How does a protein grip a surface made largely of small side chains, prolines and exposed backbone? Nonpolar atoms need close-fitting neighbours, while backbone polar groups need hydrogen-bond partners to replace any water they lose. This is the problem posed by a site on EthD, an ethyl tert-butyl ether degradation protein from Clonostachys. Our binder is a nanobody of 126 residues.

The target sequence is: MATVTVIYPSGHKFDLDYYLNTHMPLVAREWGSAGLTGYEVVQFTEGGAYQIQAVLKWTSLDAWNKASKDVVLGDIPNFTTAPATLLTGEYKQAITL

The starting nanobody is: EVQLVESGGGVVQPGGSLRLSCAASGFTFSKSYMYWYRQAAGIERELIASILSNGRTDYVDSVKGRFTISRDNSENTMYLQMNSLRAEDTGLYYCARIPKGRGLVTPSERESKDYWGQGTLVTVSS

This is the structural model for those sequences.
Amino acid sequence: MATVTVIYPSGHKFDLDYYLNTHMPLVAREWGSAGLTGYEVVQFTEGGAYQIQAVLKWTSLDAWNKASKDVVLGDIPNFTTAPATLLTGEYKQAITL
Amino acid sequence: EVQLVESGGGVVQPGGSLRLSCAASGFTFSKSYMYWYRQAAGIERELIASILSNGRTDYVDSVKGRFTISRDNSENTMYLQMNSLRAEDTGLYYCARIPKGRGLVTPSERESKDYWGQGTLVTVSS
Repeated sequence: MATVTVIYPSGHKFDLDYYLNTHMPLVAREWGSAGLTGYEVVQFTEGGAYQIQAVLKWTSLDAWNKASKDVVLGDIPNFTTAPATLLTGEYKQAITL
Repeated sequence: EVQLVESGGGVVQPGGSLRLSCAASGFTFSKSYMYWYRQAAGIERELIASILSNGRTDYVDSVKGRFTISRDNSENTMYLQMNSLRAEDTGLYYCARIPKGRGLVTPSERESKDYWGQGTLVTVSS
């Protein structure tokens, strides 16, 4: 099980309403059958280097690597022009208390 | 072979202006998203301005109103007009390209010279 974390830099235009109401539903439709099992979006508190984070939960990094990306990546200019940072990783522990 | 060559850096007094250029070759410039980053000593490169293939622009808040990014697709050249320069604008300025098919993902410093120029130094000193 893996995550793909997408982080957007502070101080640049970001249309959060479009992101939540249009972009992320598109992501779910496009990648839901390809191995995406869930996602969360965080808006960071002010003052840091980043403003928005999306954590995409995948069955595996292989599934992420094989997924077609054209539809989702083509939608990005509709909410931001600033490039994101992508961080991929494997789950080591997740606990709900 | 892809090449990105920055020029126009130099030493300038606070309040002054500089115009940076990024000459591009070896790829379809008009279909690429183009960016200016800057790097002050001891910190990571900071995205400061962007211009997409359709001409849309954006800026980090700290340079809005002072810097203008532009492109000339017939000359395969991107520009950064920097006005009202401040000491905190001192740094190494890089141009970068992101091919449209790669999406809007920042290339790492480990990625090839195909995405980054060598940088041009801007020093703002009183």

All structures here, and all verdicts on whether a mutation helps, harms or preserves binding, are computed rather than measured. Residues are numbered sequentially along each chain, without an antibody numbering scheme. Each candidate is built from and compared with the reference, meaning the best design so far.

Would isoleucine in place of Leu104 and proline in place of Thr106, both in the CDR3 loop, change how the nanobody binds? Yes, it is predicted to bind more weakly. In the reference, Leu104 rests against target Ile76 and Thr81, and both positions hydrogen-bond to the backbone of target Ala84. The candidate cannot be placed reliably on the target. Proline lacks threonine's hydroxyl and backbone NH, and isoleucine branches closer to the main chain than leucine, so either could disturb this pairing. Neither is kept.

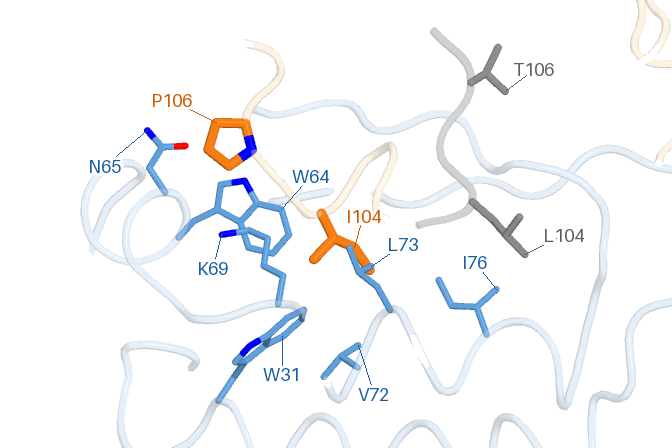
Isoleucine 104 and proline 106 overlaid on the earlier pose near target Leu73 and Ile76, with old side chains gray, new ones orange and target residues blue. Only one of the repeated predictions is pictured each time, with dashes for its possible hydrogen bonds; some don't hold up in repeat predictions, and the text doesn't count them.

If asparagine goes in place of Arg56 in CDR2, is the complex more or less stable? Less stable, by prediction, so arginine stays. Arg56 donates a hydrogen bond to the backbone of target Pro77, whereas the candidate has no dependable binding geometry. Asparagine can also donate, but it may be too short to reach.

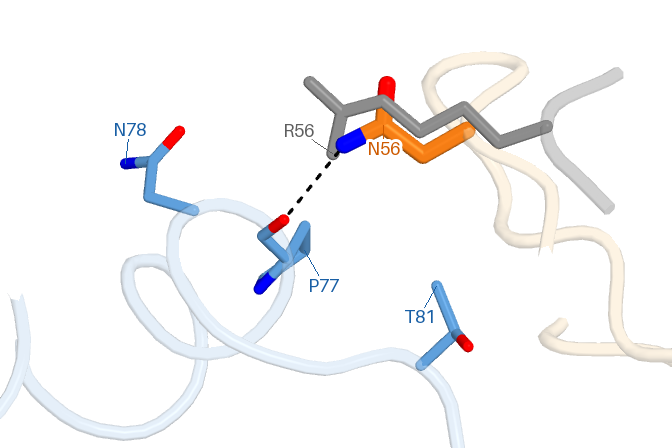
Asparagine in place of Arg56, near target Pro77, Asn78 and Thr81.

Should threonine in place of Ser53 in CDR2 and tyrosine in place of Leu104 go into affinity maturation? Yes, the pair is predicted to boost binding greatly, and this candidate becomes the reference. Position 53 has no lasting target contact before or after. Where leucine met target Ile76 and Thr81, Tyr104 lies against Leu73, Ala84 and Leu86, a nonpolar patch suited to a broad ring.

The backbone pairing shifts too, with binder Gly103 and Val105 now hydrogen-bonding to target Ala84. In CDR2, Ser50 gains contact with target Thr81, while Asp58 loses its hydrogen bond to that residue. The contacts suggest a better-seated CDR3, although the contributions of the two mutations are not separated.

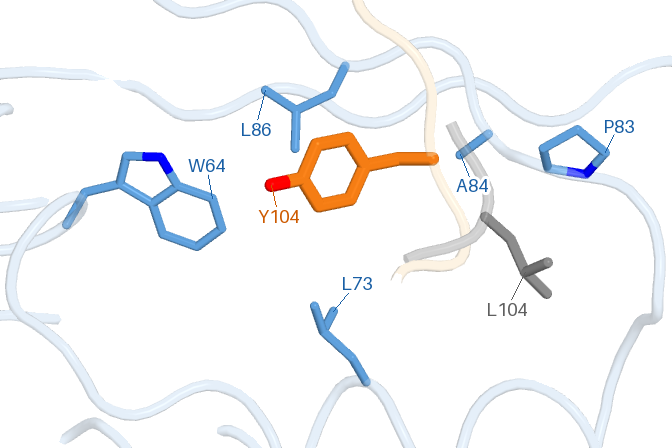
Tyrosine in place of Leu104 near target Leu73, Ala84 and Leu86, with the old binder overlaid on the new pose.

Can you tell whether glycine in place of Leu52 and tyrosine in place of Arg56 make a weaker or a stronger binder? A far weaker one is predicted, and the reference stands. Both original CDR2 residues touch target Pro77 and Thr81, and no convincing complex emerges without them. Glycine removes leucine's nonpolar surface, while a rigid tyrosine may be unable to reproduce arginine's hydrogen bond.

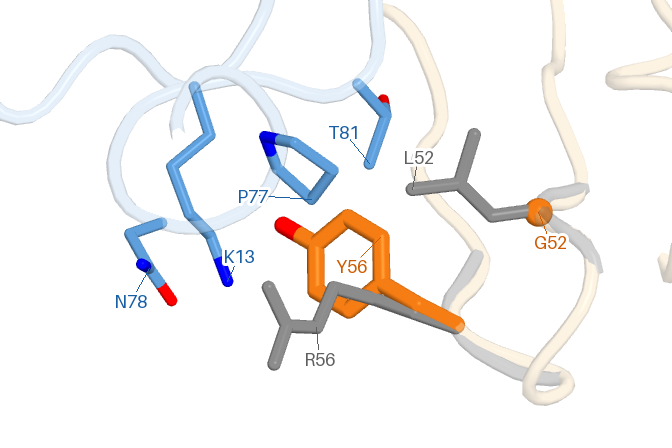
Glycine 52 and tyrosine 56 overlaid on the earlier pose, near target Pro77 and Thr81.

How do phenylalanine in place of Tyr104 and arginine in place of Thr106 affect recognition of the target? Predicted recognition suffers, so both are dropped. Phenylalanine keeps the ring's contacts with target Leu73, Ala84 and Leu86. Arginine settles against Leu86, which threonine only grazes, and binder Val105 gains contact with target Pro83. These contacts do not explain the decline, which could involve the missing hydroxyls or the added charge.

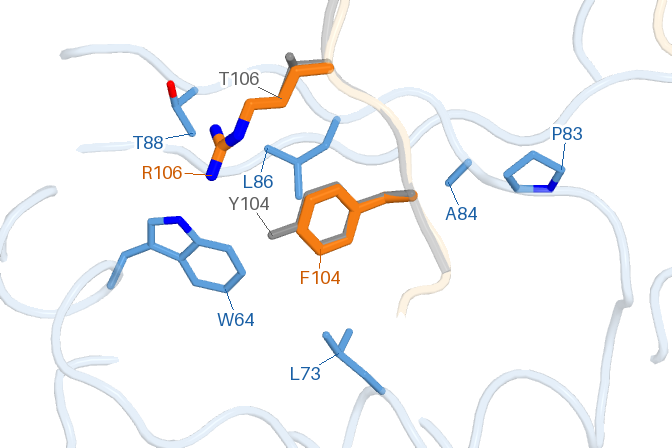
Phenylalanine 104 and arginine 106, near target Leu73, Ala84 and Leu86.

Would asparagine in place of Arg56, with leucine in place of Tyr104, leave binding any different from the reference? Yes, computed binding is far weaker, and the pair is rejected. No trustworthy pose is found. Asparagine probably again falls short of target Pro77, and leucine may cover the target's Leu73 and Leu86 less well than a ring does.

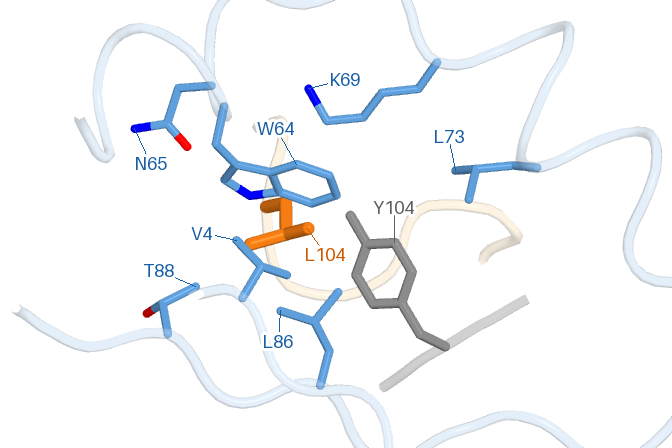
Leucine in place of Tyr104, overlaid on the earlier pose near target Trp64, Leu73 and Leu86.

With valine in place of Tyr35 in CDR1 and tyrosine in place of Gly103 in CDR3, does the complex gain or lose stability? It loses a great deal in the model, so neither is adopted. In the reference, Tyr35 leans on target Pro83 and hydrogen-bonds to the Thr81 backbone, while binder Gly103 pairs with target Ala84. The candidate's placement is uncertain. Valine may be too small to reach the proline, and a ring may crowd the close backbone approach that glycine allows.

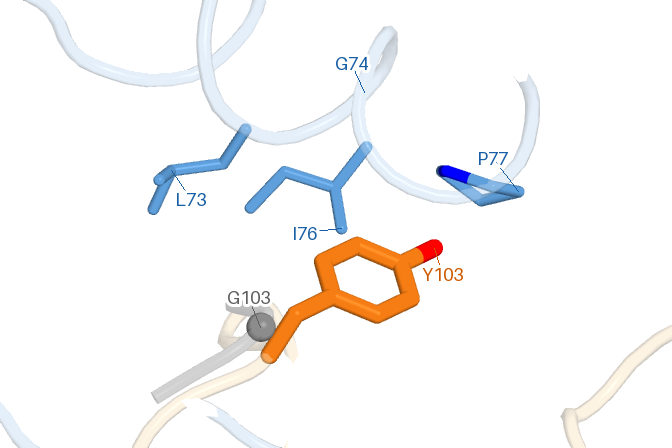
Tyrosine in place of Gly103, near target Leu73, Gly74, Ile76 and Pro77.

Do glycine in place of Arg102 and leucine in place of Tyr104 belong in the maturing CDR3? No, they are expected to undermine binding severely. Arg102 only brushes target Leu73 and Ile76, while Tyr104 is well seated on the nonpolar patch. With no reliable structure for the candidate, we can only infer that losing the ring, loosening the loop with glycine, or both are costly.

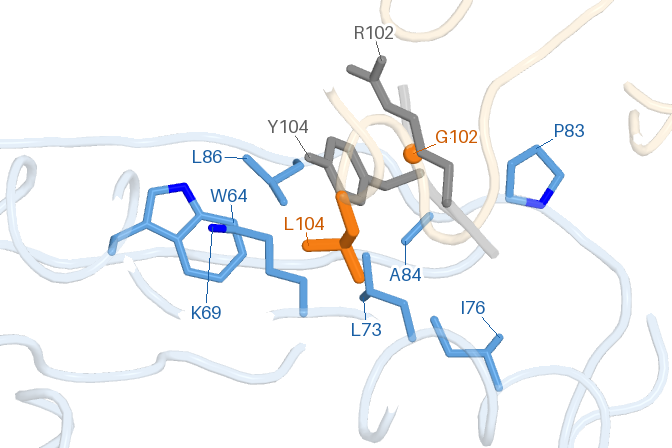
Glycine 102 and leucine 104 overlaid on the earlier pose, near target Leu73, Ile76 and Leu86.

Might leucine in place of Arg56 and phenylalanine in place of Gly101 in CDR3 weaken or strengthen the binder? They weaken predicted binding sharply and are set aside. Leucine's side chain cannot hydrogen-bond to target Pro77 as arginine's does. Gly101 just skims target Leu73, and a large ring may not fit there, though the modelled complex is too uncertain to show this.

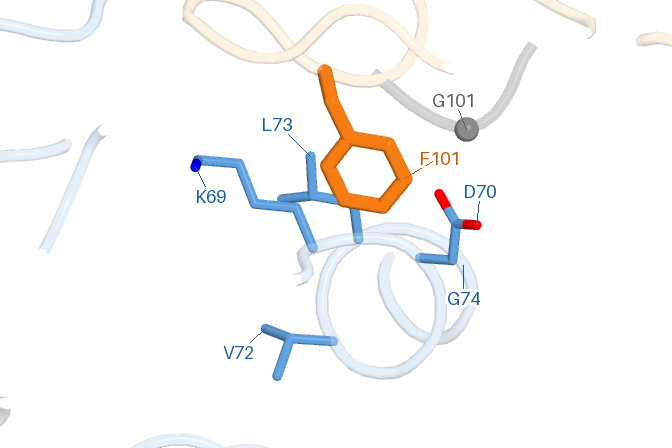
Phenylalanine in place of Gly101, overlaid on the earlier pose near target Asp70, Leu73 and Gly74.

What happens to recognition with phenylalanine in place of Tyr35 and methionine in place of Val105 in CDR3? It worsens in the calculation, leaving the reference unchanged. Phenylalanine still meets target Pro83 but has no hydroxyl for the Thr81 backbone. Methionine preserves valine's backbone bonds to target Ala84 and Leu86. Elsewhere, binder Asp58 trades packing on target Thr81 for a hydrogen bond to His12, binder Leu47 reaches target Pro83, and binder Pro107 leaves target Thr85. No single change can be blamed.

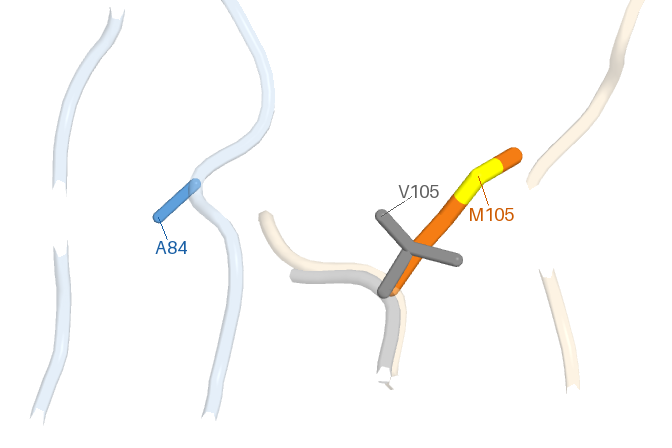
Methionine in place of Val105, beside target Ala84.

Would lysine in place of Arg56 make the nanobody bind any differently? Yes, it is predicted to bind more strongly, and this candidate becomes the reference. Like arginine, lysine hydrogen-bonds to the backbone of target Pro77 and lies against Thr81. Set beside the asparagine result, this suggests that a long, positively charged donor suits the position. The unchanged contacts do not reveal why lysine does better.

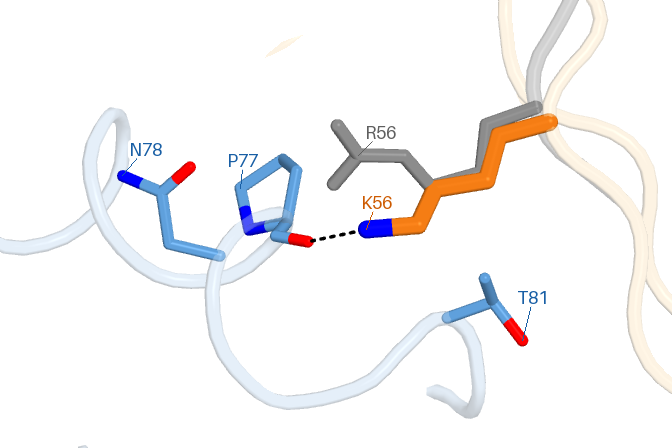
Lysine in place of Arg56, near target Pro77, Asn78 and Thr81.

If the binder carries asparagine in place of Tyr35, is the complex more or less stable? Much less stable, according to the model, so tyrosine remains. Asparagine loses the hydrogen bond to target Thr81 and scarcely reaches Pro83, although binder Leu47 gains contact with that proline. Aromatic rings pack well against proline rings, and losing that fit plausibly accounts for much of the cost.

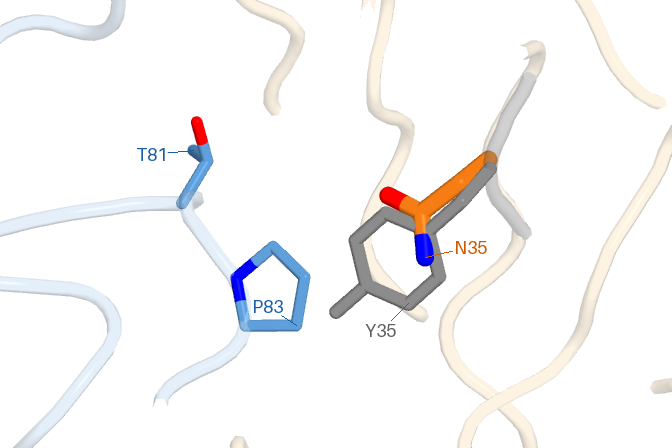
Asparagine in place of Tyr35, near target Thr81 and Pro83.

Should glutamate in place of Lys100 and proline in place of Gly101, both in CDR3, be carried forward? Yes, they improve predicted binding and give us a new reference. Neither residue at 100 makes steady contact with the target. Pro101 presses against target Leu73, which glycine hardly touches, and may also stiffen the loop, but the charge reversal at 100 could contribute too. Binder Tyr35 loses its hydrogen bond to target Thr81, suggesting that this bond is dispensable.

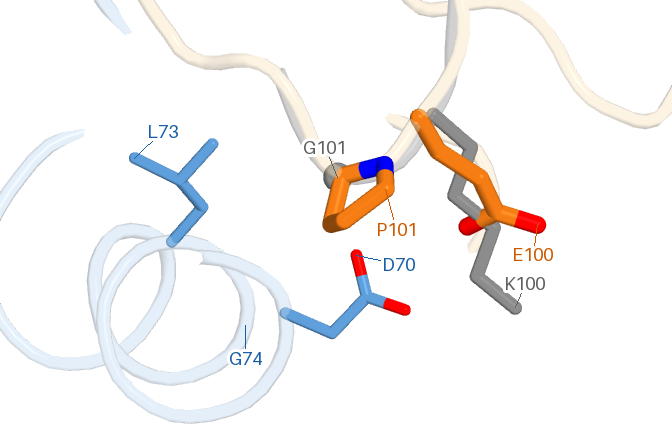
Glutamate 100 and proline 101, with target Asp70, Leu73 and Gly74.

Would you expect a stronger or a weaker binder from tyrosine in place of Pro101 and asparagine in place of Pro107 in CDR3? The prediction is weaker, so both prolines stay. Tyr101 contacts target Gly74 instead of Leu73. Asn107 keeps proline's contact with target Leu87 but gives up Thr85, and binder Ile98 parts from target Pro83. Reduced nonpolar packing and a more flexible loop are both plausible causes.

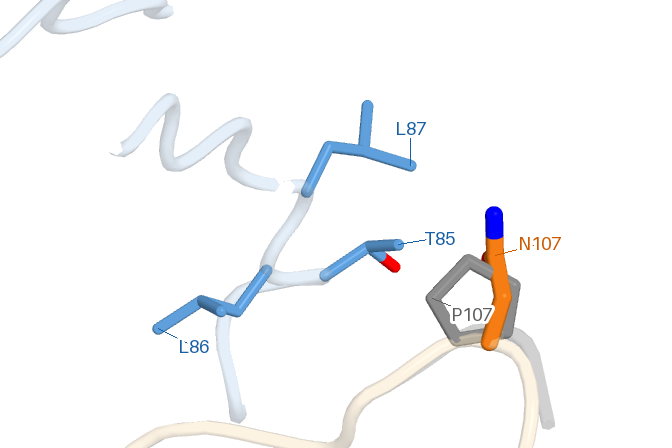
Asparagine in place of Pro107, near target Thr85, Leu86 and Leu87.

How well is the target recognised with glycine in place of Asn54 and serine in place of Asp58, both in CDR2? Far less well in the model, and the pair is discarded. Asn54 lies at the fringe of target Pro77, whereas binder Asp58 hydrogen-bonds to the backbone of target Lys13 and touches Thr81. The candidate finds no credible pose. Serine may be a poor substitute for the charged acceptor, and glycine may slacken the loop.

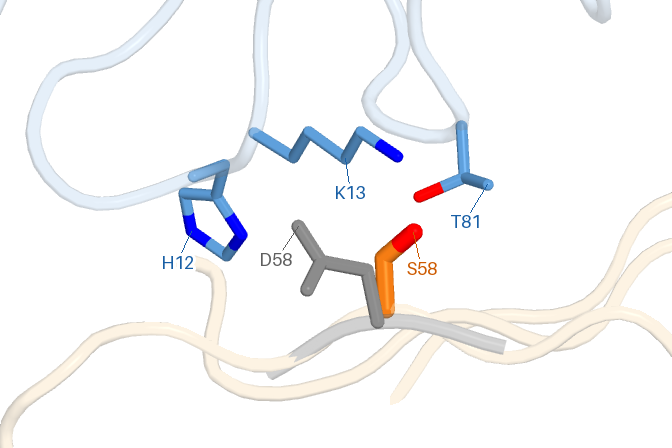
Serine in place of Asp58, overlaid on the earlier pose near target His12, Lys13 and Thr81.

Would asparagine in place of Asp58 and phenylalanine in place of Pro107 alter binding? Yes, it is computed to be far weaker, and the reference holds. Asn58 stays against target Thr81 but loses the Lys13 hydrogen bond. Phe107 retains target Leu87 and gains a backbone bond to Leu86 while losing Thr85. Binder Asp61 also stops packing against target Gly11. The added bond apparently cannot offset these losses.

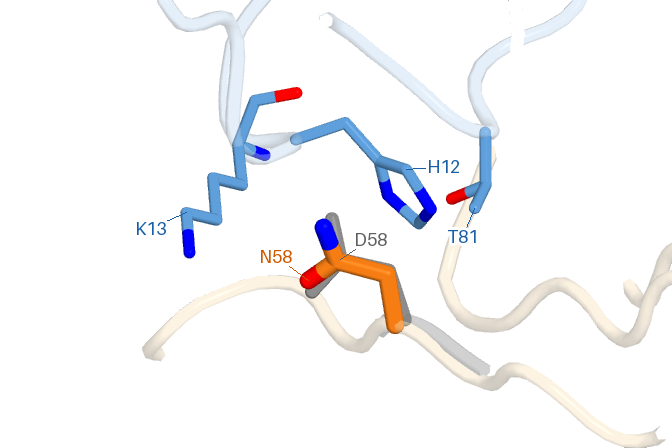
Asparagine in place of Asp58, near target His12, Lys13 and Thr81.

If isoleucine goes in place of Tyr33 in CDR1 and leucine in place of Arg110 in CDR3, does stability rise or fall? Predicted stability falls steeply, so neither is kept. Position 33 loses only a glancing contact with target Pro77, and position 110 remains marginal to target Thr85. The larger changes lie elsewhere: binder Ser50, Asp58 and Ile98 lose their respective contacts with target Thr81, Lys13 and Pro83, though binder Leu47 gains Pro83. These peripheral residues may help position the ones that do the binding.

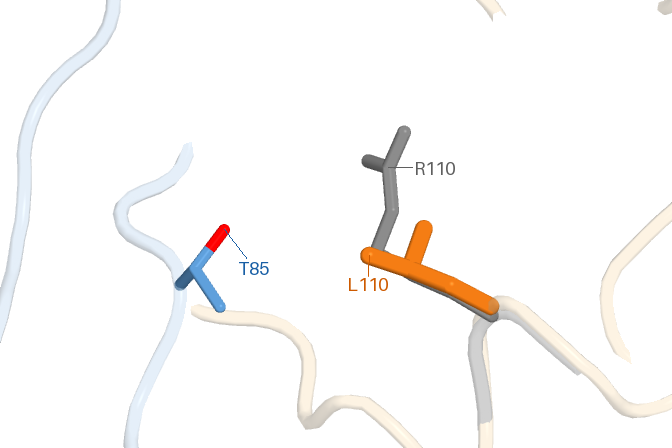
Leucine in place of Arg110, beside target Thr85.

Should asparagine in place of Asp58, on its own, go into affinity maturation? No, it is predicted to undermine binding. The similarly shaped amide rests against target Lys13 and Thr81 but loses the hydrogen bond to the Lys13 backbone, probably because it is a poorer acceptor than a carboxylate. A new bond from binder Arg110 to target Thr85 does not rescue it. The decline is smaller than when Phe107 accompanies this mutation, suggesting that replacing Pro107 adds a cost there.

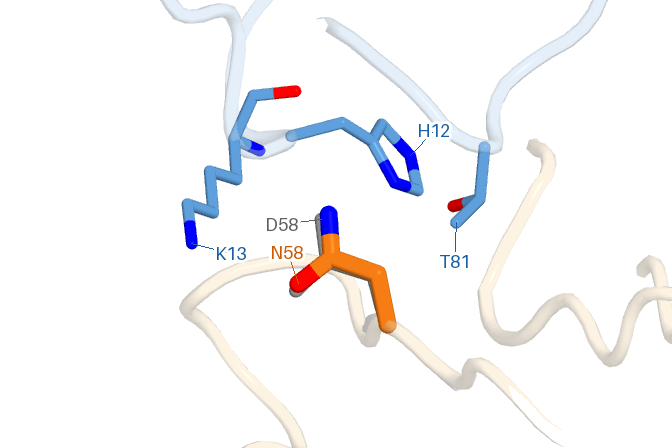
Asparagine in place of Asp58, with target His12, Lys13 and Thr81.

The best design overall therefore carries threonine in place of Ser53, lysine in place of Arg56, glutamate in place of Lys100, proline in place of Gly101 and tyrosine in place of Leu104. It is predicted to bind far better than the starting nanobody, and its interface is modelled with confidence.

Its sequence is: EVQLVESGGGVVQPGGSLRLSCAASGFTFSKSYMYWYRQAAGIERELIASILTNGKTDYVDSVKGRFTISRDNSENTMYLQMNSLRAEDTGLYYCARIPEPRGYVTPSERESKDYWGQGTLVTVSS

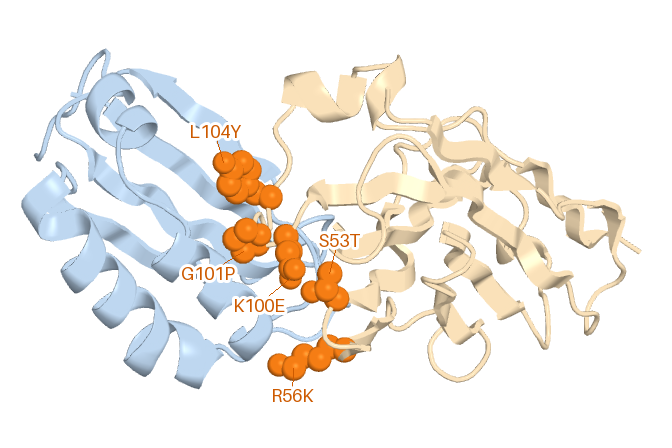
The whole final complex, with the target pale blue, the binder pale orange and side chains that differ from the start as orange spheres.

What, then, does this target want? The predictions favor a CDR3 whose backbone, at Gly103 and Val105, pairs with the target around Ala84 and Leu86, with nonpolar packing on either side. That means tyrosine at 104 over target Leu73, Ala84 and Leu86, proline at 101 against target Leu73, and proline at 107 against target Thr85 and Leu87, although these preferences all come from paired mutations.

Single mutations give firmer support to tyrosine at 35 against target Pro83, a long positive donor at 56 (preferably lysine) for the target's Pro77 backbone, and aspartate at 58 for the target's Lys13 backbone. Binder Ser50 and Leu52 cover target Thr81, while framework residues Leu47, Val60 and Asp61, which no candidate alters, hold the target loop at Gly11 and His12.

The predictions argue against shortening the side chains at 35 and 56 or neutralising 58 and, less directly, against removing the ring at 104, stripping Leu52 or putting bulky aromatics at 101, 103 or 107. They also caution that an extra contact need not be an improvement, and that a residue at the edge of the interface is not necessarily free to change.